User: The target is DNA polymerase subunit beta from Cyanobacteriota.

Target sequence: MTTEISDRTSNESHYRQIYHRLGTTPEQLAQFCQRWQIVELSLFGSILRDDFNMNSDVDLLVTFKPNHSWGLEFIQMREQLSTLFNRPVDLMTRQSIINSPNILRRENILDSAEVIYVQKLEFILSQES

Starting minibinder: NVEEKREVVEILQEILIALKALLDKLEEVYGKEAPITQRIREIHDNVFLIFADAYVEEQKAERRAANQ

In silico complex, binder last:
Amino acid sequence: MTTEISDRTSNESHYRQIYHRLGTTPEQLAQFCQRWQIVELSLFGSILRDDFNMNSDVDLLVTFKPNHSWGLEFIQMREQLSTLFNRPVDLMTRQSIINSPNILRRENILDSAEVIYVQKLEFILSQES
Amino acid sequence: NVEEKREVVEILQEILIALKALLDKLEEVYGKEAPITQRIREIHDNVFLIFADAYVEEQKAERRAANQ
Repeated sequence: MTTEISDRTSNESHYRQIYHRLGTTPEQLAQFCQRWQIVELSLFGSILRDDFNMNSDVDLLVTFKPNHSWGLEFIQMREQLSTLFNRPVDLMTRQSIINSPNILRRENILDSAEVIYVQKLEFILSQES
Repeated sequence: NVEEKREVVEILQEILIALKALLDKLEEVYGKEAPITQRIREIHDNVFLIFADAYVEEQKAERRAANQ
């Protein structure tokens, strides 16, 4: 009981610090992700490290639901995220990183990325019907 | 250079717009699951990934040039 409460408090502190750096709330980020049919959003890069500062960009990996119809909307998504975080945003798709020929960069990004949003499972099941 | 990267992005935008219009029409005429629709969706999705990568690189180049 006490150990589980302590673990939850530690995880909440880490989560709270990430959102403090982002300058937004989990609710606002979830609304953005739902609007754009994002199934997973992850952070990587300096925002996860001690060298993060006021001049740092926010580096993101995005996964959209299958058969999404997005095209140029990607530009709008990036601009909206930049406004939400009040910082420049580098928005990359997870598939682009998986397909990268630079093995070291690919592994560094994928191994270090931290998930900050995941869509509920029920959405995946509706796609199969 | 920045201008050349910008031109690549602009061309990819035009291609992506055309592919989206074609895909919408194929879905209307043949349905989402028809082989012709599925093949064009694969092309559209691959062009989207190329566009997204090129756009990120172009934006980084513009920021670096503005900071000099």

However plausible, the structures and binding effects here are computed, not measured.

The first step changes the binder by Q13I and L49Y. Is that expected to raise or lower affinity?

Model: It is expected to raise it greatly, and this variant becomes the reference. I13 touches target L72, as Q13 does. Y49 keeps leucine's contacts with target T93 and Q95 and adds a hydrogen bond to H68. Elsewhere, binder Y55 gains a hydrogen bond to target R78. Tyrosine's hydroxyl may help, but neither change is tested alone.

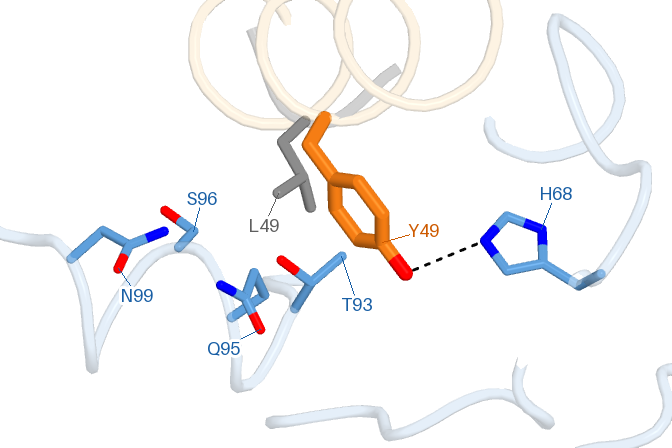
L49Y, with the old side chain gray, the new one orange, and target residues including H68, T93 and Q95 blue. Only one of the repeated predictions is pictured each time, with dashes for its possible hydrogen bonds; the description keeps to bonds found in a majority of the models.

User: Is the variant with I11V, I13Q, E14V and I17V a poorer binder than the reference?

Model: No, it is predicted to be better, and all four changes carry forward. Binder positions 13 and 17 still rest against target L72, while 11 and 14 have no lasting target contact before or after. The contacts don't explain the gain.

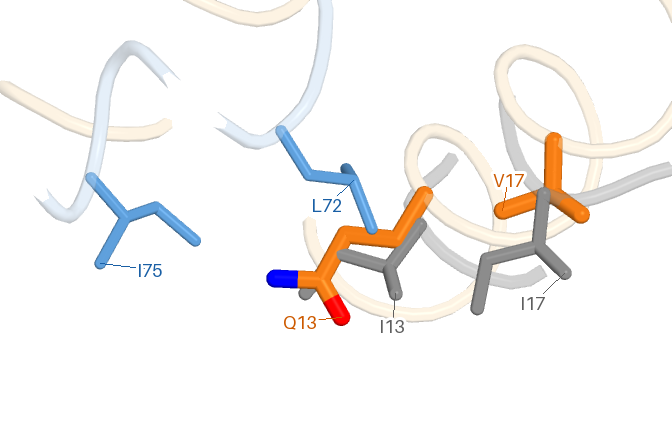
I13Q and I17V beside target L72 and I75.

User: After D45N, does the binder attach better?

Model: Yes, it is modelled to attach better, giving a new reference. D45 only grazes target H68, whereas N45 hydrogen-bonds to the backbone of target P66. Asparagine's amide can donate a hydrogen bond where charged aspartate cannot, which probably explains the gain.

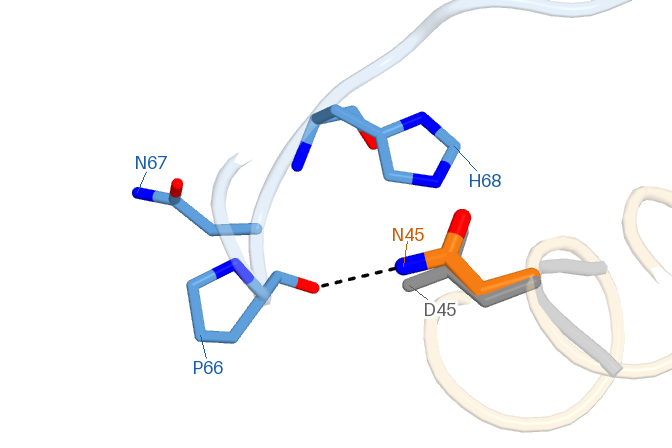
D45N with target P66, N67 and H68.

User: How should K20Y with Q59W rank against the reference?

Model: Far below it in predicted binding. Y20 loses lysine's faint contact with target S69. W59 stays against target R78 and adds a hydrogen bond to D90, but the binder shifts and its N45 loses the bond to target P66. Either bulky ring could be responsible.

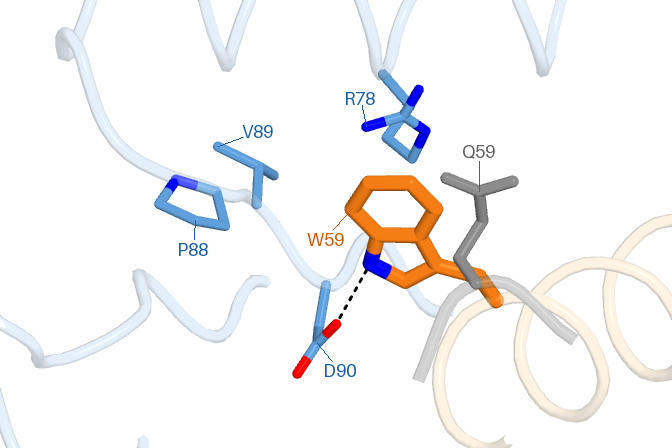
Q59W with target R78 and D90.

User: Is F48L expected to enhance or reduce affinity?

Model: It is expected to reduce it sharply. F48, on the binder's second helix, nestles among target F64, H68, W70, G71 and F74. With leucine, no reliable binding arrangement emerges. A shorter, branched side chain probably fills this aromatic pocket poorly.

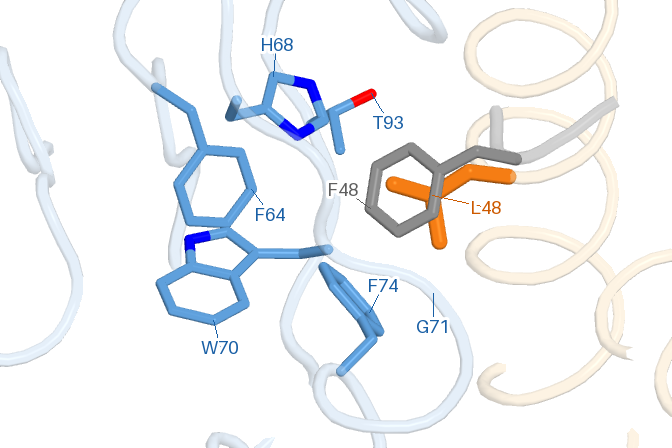
F48L among target F64, W70 and F74.

User: Does R63K make a poorer binder?

Model: Yes, it is predicted to be poorer, so R63 stays. Lysine preserves the salt bridges to target D57 and D90 but loses contact with P88, and binder Y49 loses its backbone hydrogen bond to target S96. Arginine's reach and broad tip seem to matter alongside its charge.

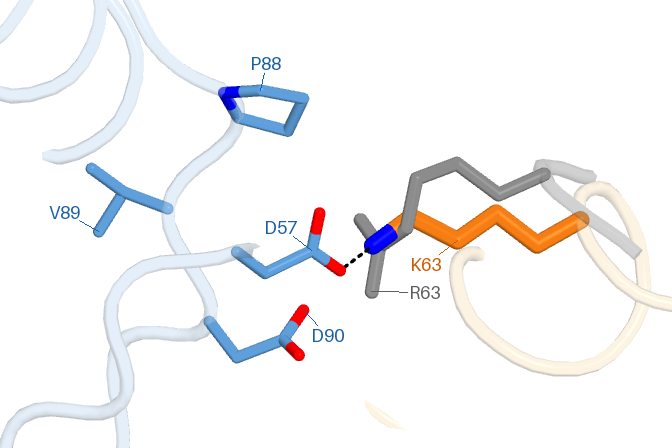
R63K with target D57, P88 and D90.

User: Does F48I help the binder attach?

Model: No, computed attachment is much weaker, and the binder cannot be placed with confidence. Isoleucine is hydrophobic, but it branches near the backbone and presumably cannot mimic the flat ring lying against target F64, W70 and F74.

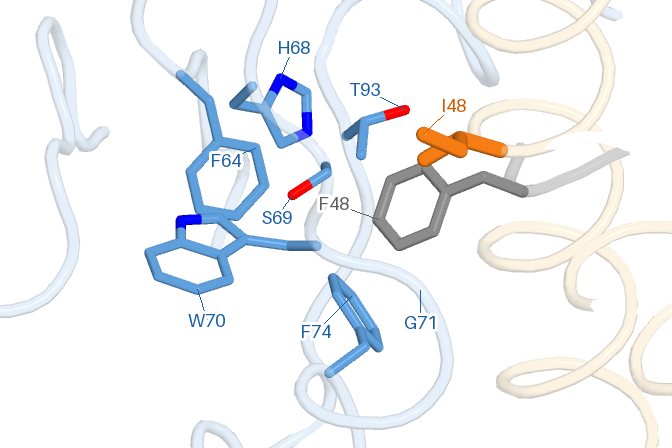
F48I among target F64, W70 and F74.

User: Where does V17I with Y49L rank?

Model: Far below the reference in predicted binding. Binder position 17 touches target L72 either way. L49 still meets target T93 and Q95, but the hydrogen bonds to H68 and S96 disappear, as does binder N45's bond to target P66. This fits a preference for tyrosine without isolating it.

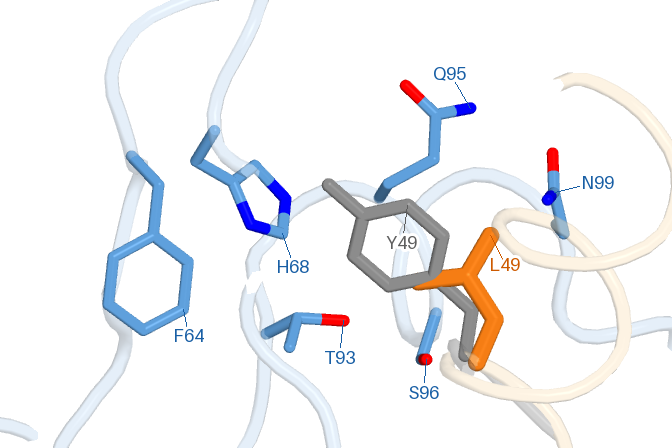
Y49L with target H68, T93, Q95 and S96.

User: Should F48M with Q59M strengthen or weaken binding?

Model: It is expected to do neither, so the reference stands. M48 keeps phenylalanine's pocket contacts except target H68, and M59 lies against target R78 as glutamine does. Flexible, unbranched methionine may adapt where leucine and isoleucine cannot, though Q59M or new contacts from binder R41 and H44 to target S69 could be compensating.

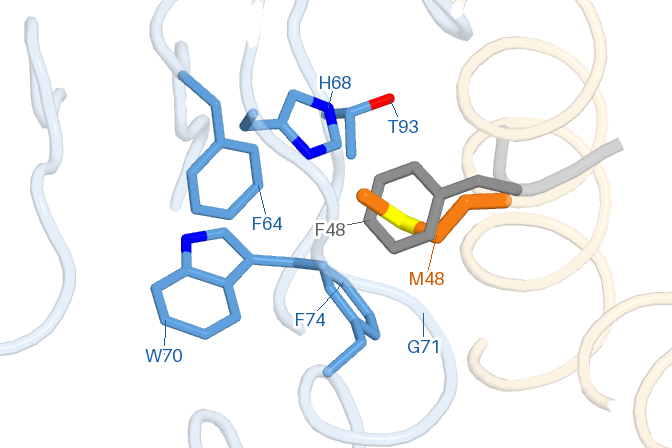
F48M among target F64, H68, W70 and F74.

User: Is the A52F variant a poorer binder?

Model: Yes, far poorer in the predictions. A52 touches target F74, while F52 also reaches V62, F64, L91, M92 and T93. However, binder Y49 loses its bond to target S96, and binder F51 and V56 lose target F74 and M92, respectively. The ring probably wedges its neighbors away from the surface.

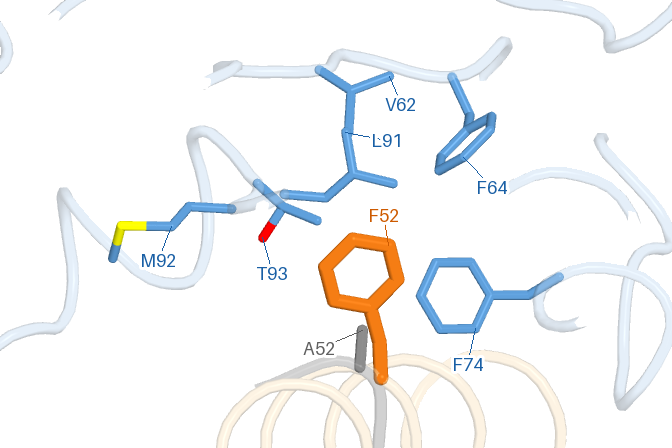
A52F with target F64, F74 and M92.

User: After Q13R, L16F, N45I and Y49H, does the binder hold on better?

Model: No, it is modelled to hold much less well. R13 and F16 retain the contacts around target L72. I45 has no side-chain donor for target P66, and H49 bonds to target T93 instead of H68 and S96. Those lost hydrogen bonds are plausible causes, but this step cannot separate the changes.

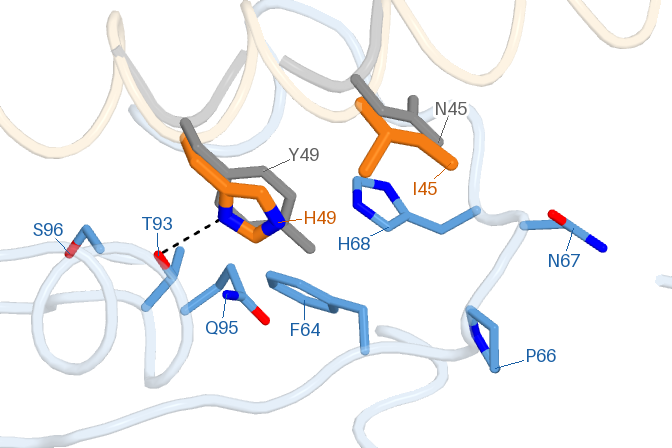
Y49H and N45I with target P66, H68 and T93.

User: How does the combination of F48M, Y49L, F51M and D53Q rank?

Model: Far below the reference in predicted binding, with no dependable placement. In the reference, binder F51 covers target L72, F74 and I75, and binder D53 touches target S96. Since M48 is tolerated in another variant, removing the neighboring rings as well may be too much.

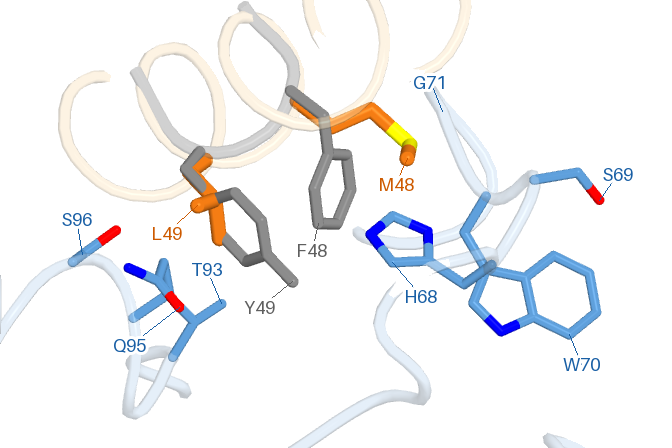
F48M and Y49L, with the variant overlaid on the earlier pose, near target H68, W70 and T93.

User: Are V14I and V56R together expected to raise or lower affinity?

Model: They are expected to lower it. Binder position 14 still makes no lasting contact. R56 keeps valine's contact with target M92 and forms a salt bridge to D90, but binder R63 loses its own bridge there. R56 also approaches target R105, so competition and repulsion may outweigh the new pairing.

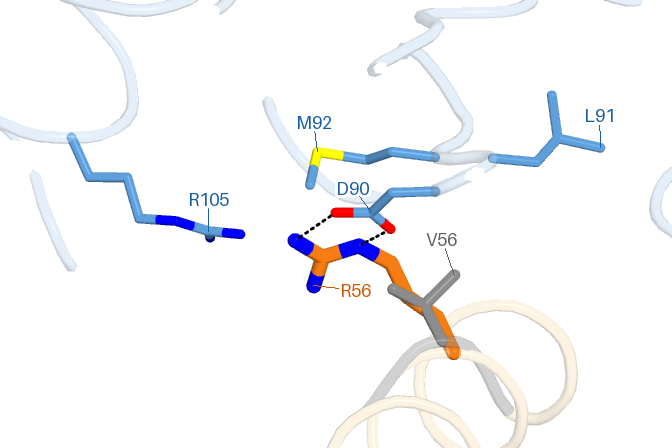
V56R with target D90, M92 and R105.

User: Do Q13L, F48W, Y49D and E57Q give a poorer binder?

Model: Yes, a much poorer one is predicted, with no trustworthy arrangement to inspect. Beforehand, binder Q13 meets target L72, and binder E57 only brushes target R105. W48 may overfill the aromatic pocket, and D49 lacks tyrosine's ring to lay against target T93 and Q95, but no single cause is established.

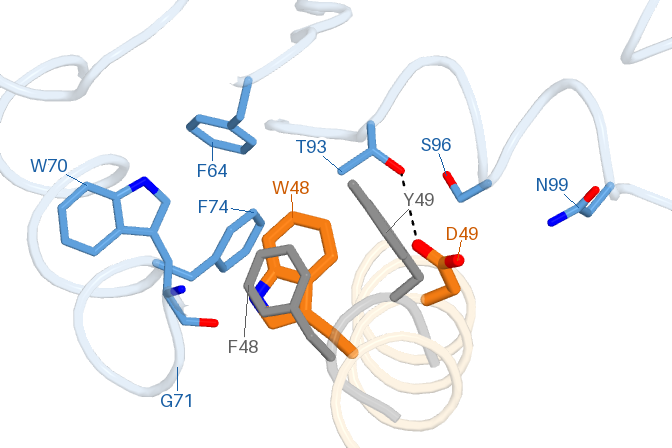
F48W and Y49D with target F64, W70, F74 and T93.

User: Does the binder attach better with H44I and R63N?

Model: No, it is computed to attach less well. Binder position 44 skims target S69 and W70 either way. Short, neutral N63 gives up the salt bridges to target D57 and D90. That is the likelier cause, even though binder K20 gains a bridge to target E73.

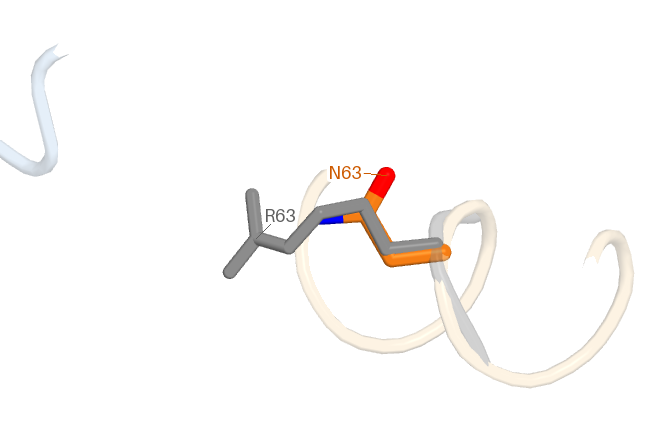
R63N, with the old binder overlaid on the new pose and no target residue near enough to draw.

User: Where does the variant with V17I, F48D, A52L and Q59M rank?

Model: Far below the reference in predicted binding. The binder sits elsewhere: I17 meets target L121 and F123, D48 pairs with target K120, and L52 and M59 lie near target V115. Burying a charge in the aromatic pocket and enlarging A52 could each disfavor the original site.

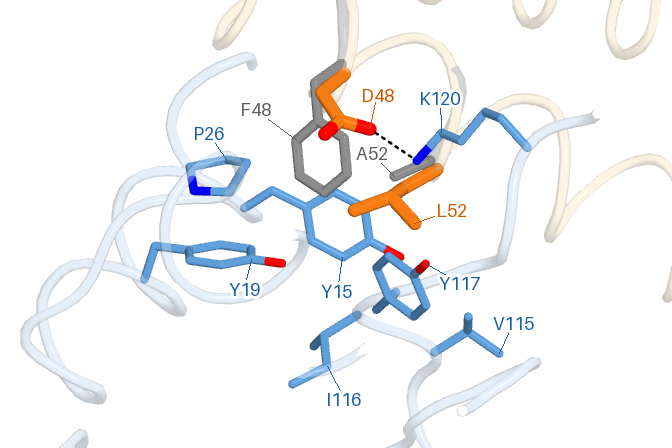
F48D and A52L, with the old binder overlaid on the new pose, near target Y15, P26, V115 and K120.

User: Which design is best overall?

Model: The reference from the third step, predicted to bind far better than the start. It carries I11V, E14V, I17V, D45N and L49Y.

Its sequence: NVEEKREVVEVLQVILVALKALLDKLEEVYGKEAPITQRIREIHNNVFYIFADAYVEEQKAERRAANQ

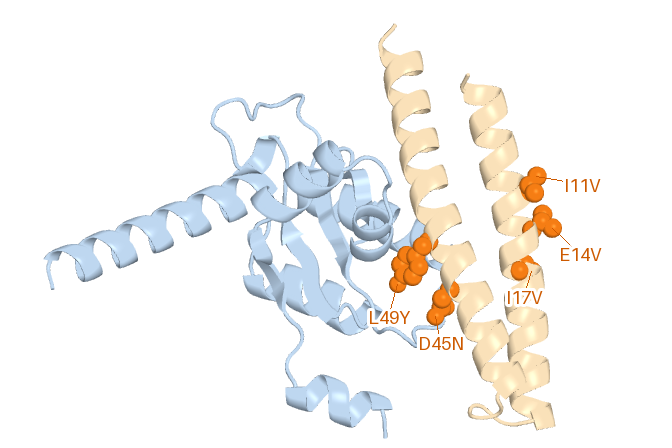
The final complex, with the target pale blue, the binder pale orange and side chains that differ from the start as orange spheres.

User: What does this target want from a binder?

Model: The predictions favor an interface carried mainly by the binder's second helix. Position 48 suits phenylalanine, or possibly methionine, in the pocket around target F64, W70 and F74. Binder F51 and Y55 extend the aromatic surface around a small A52, while L16 and V17 on the first helix cover target L72.

Around that core, they favor asparagine at 45 for the backbone of target P66, tyrosine at 49 for target H68, and arginine at 63 for target D57 and D90.

They disfavor leucine or isoleucine at 48, a bulky ring at 52 and lysine at 63. Less certainly, because the changes come in groups, they argue against tryptophan or aspartate at 48, replacing Y49, a neutral residue at 63, and positive charge at 56 near target R105.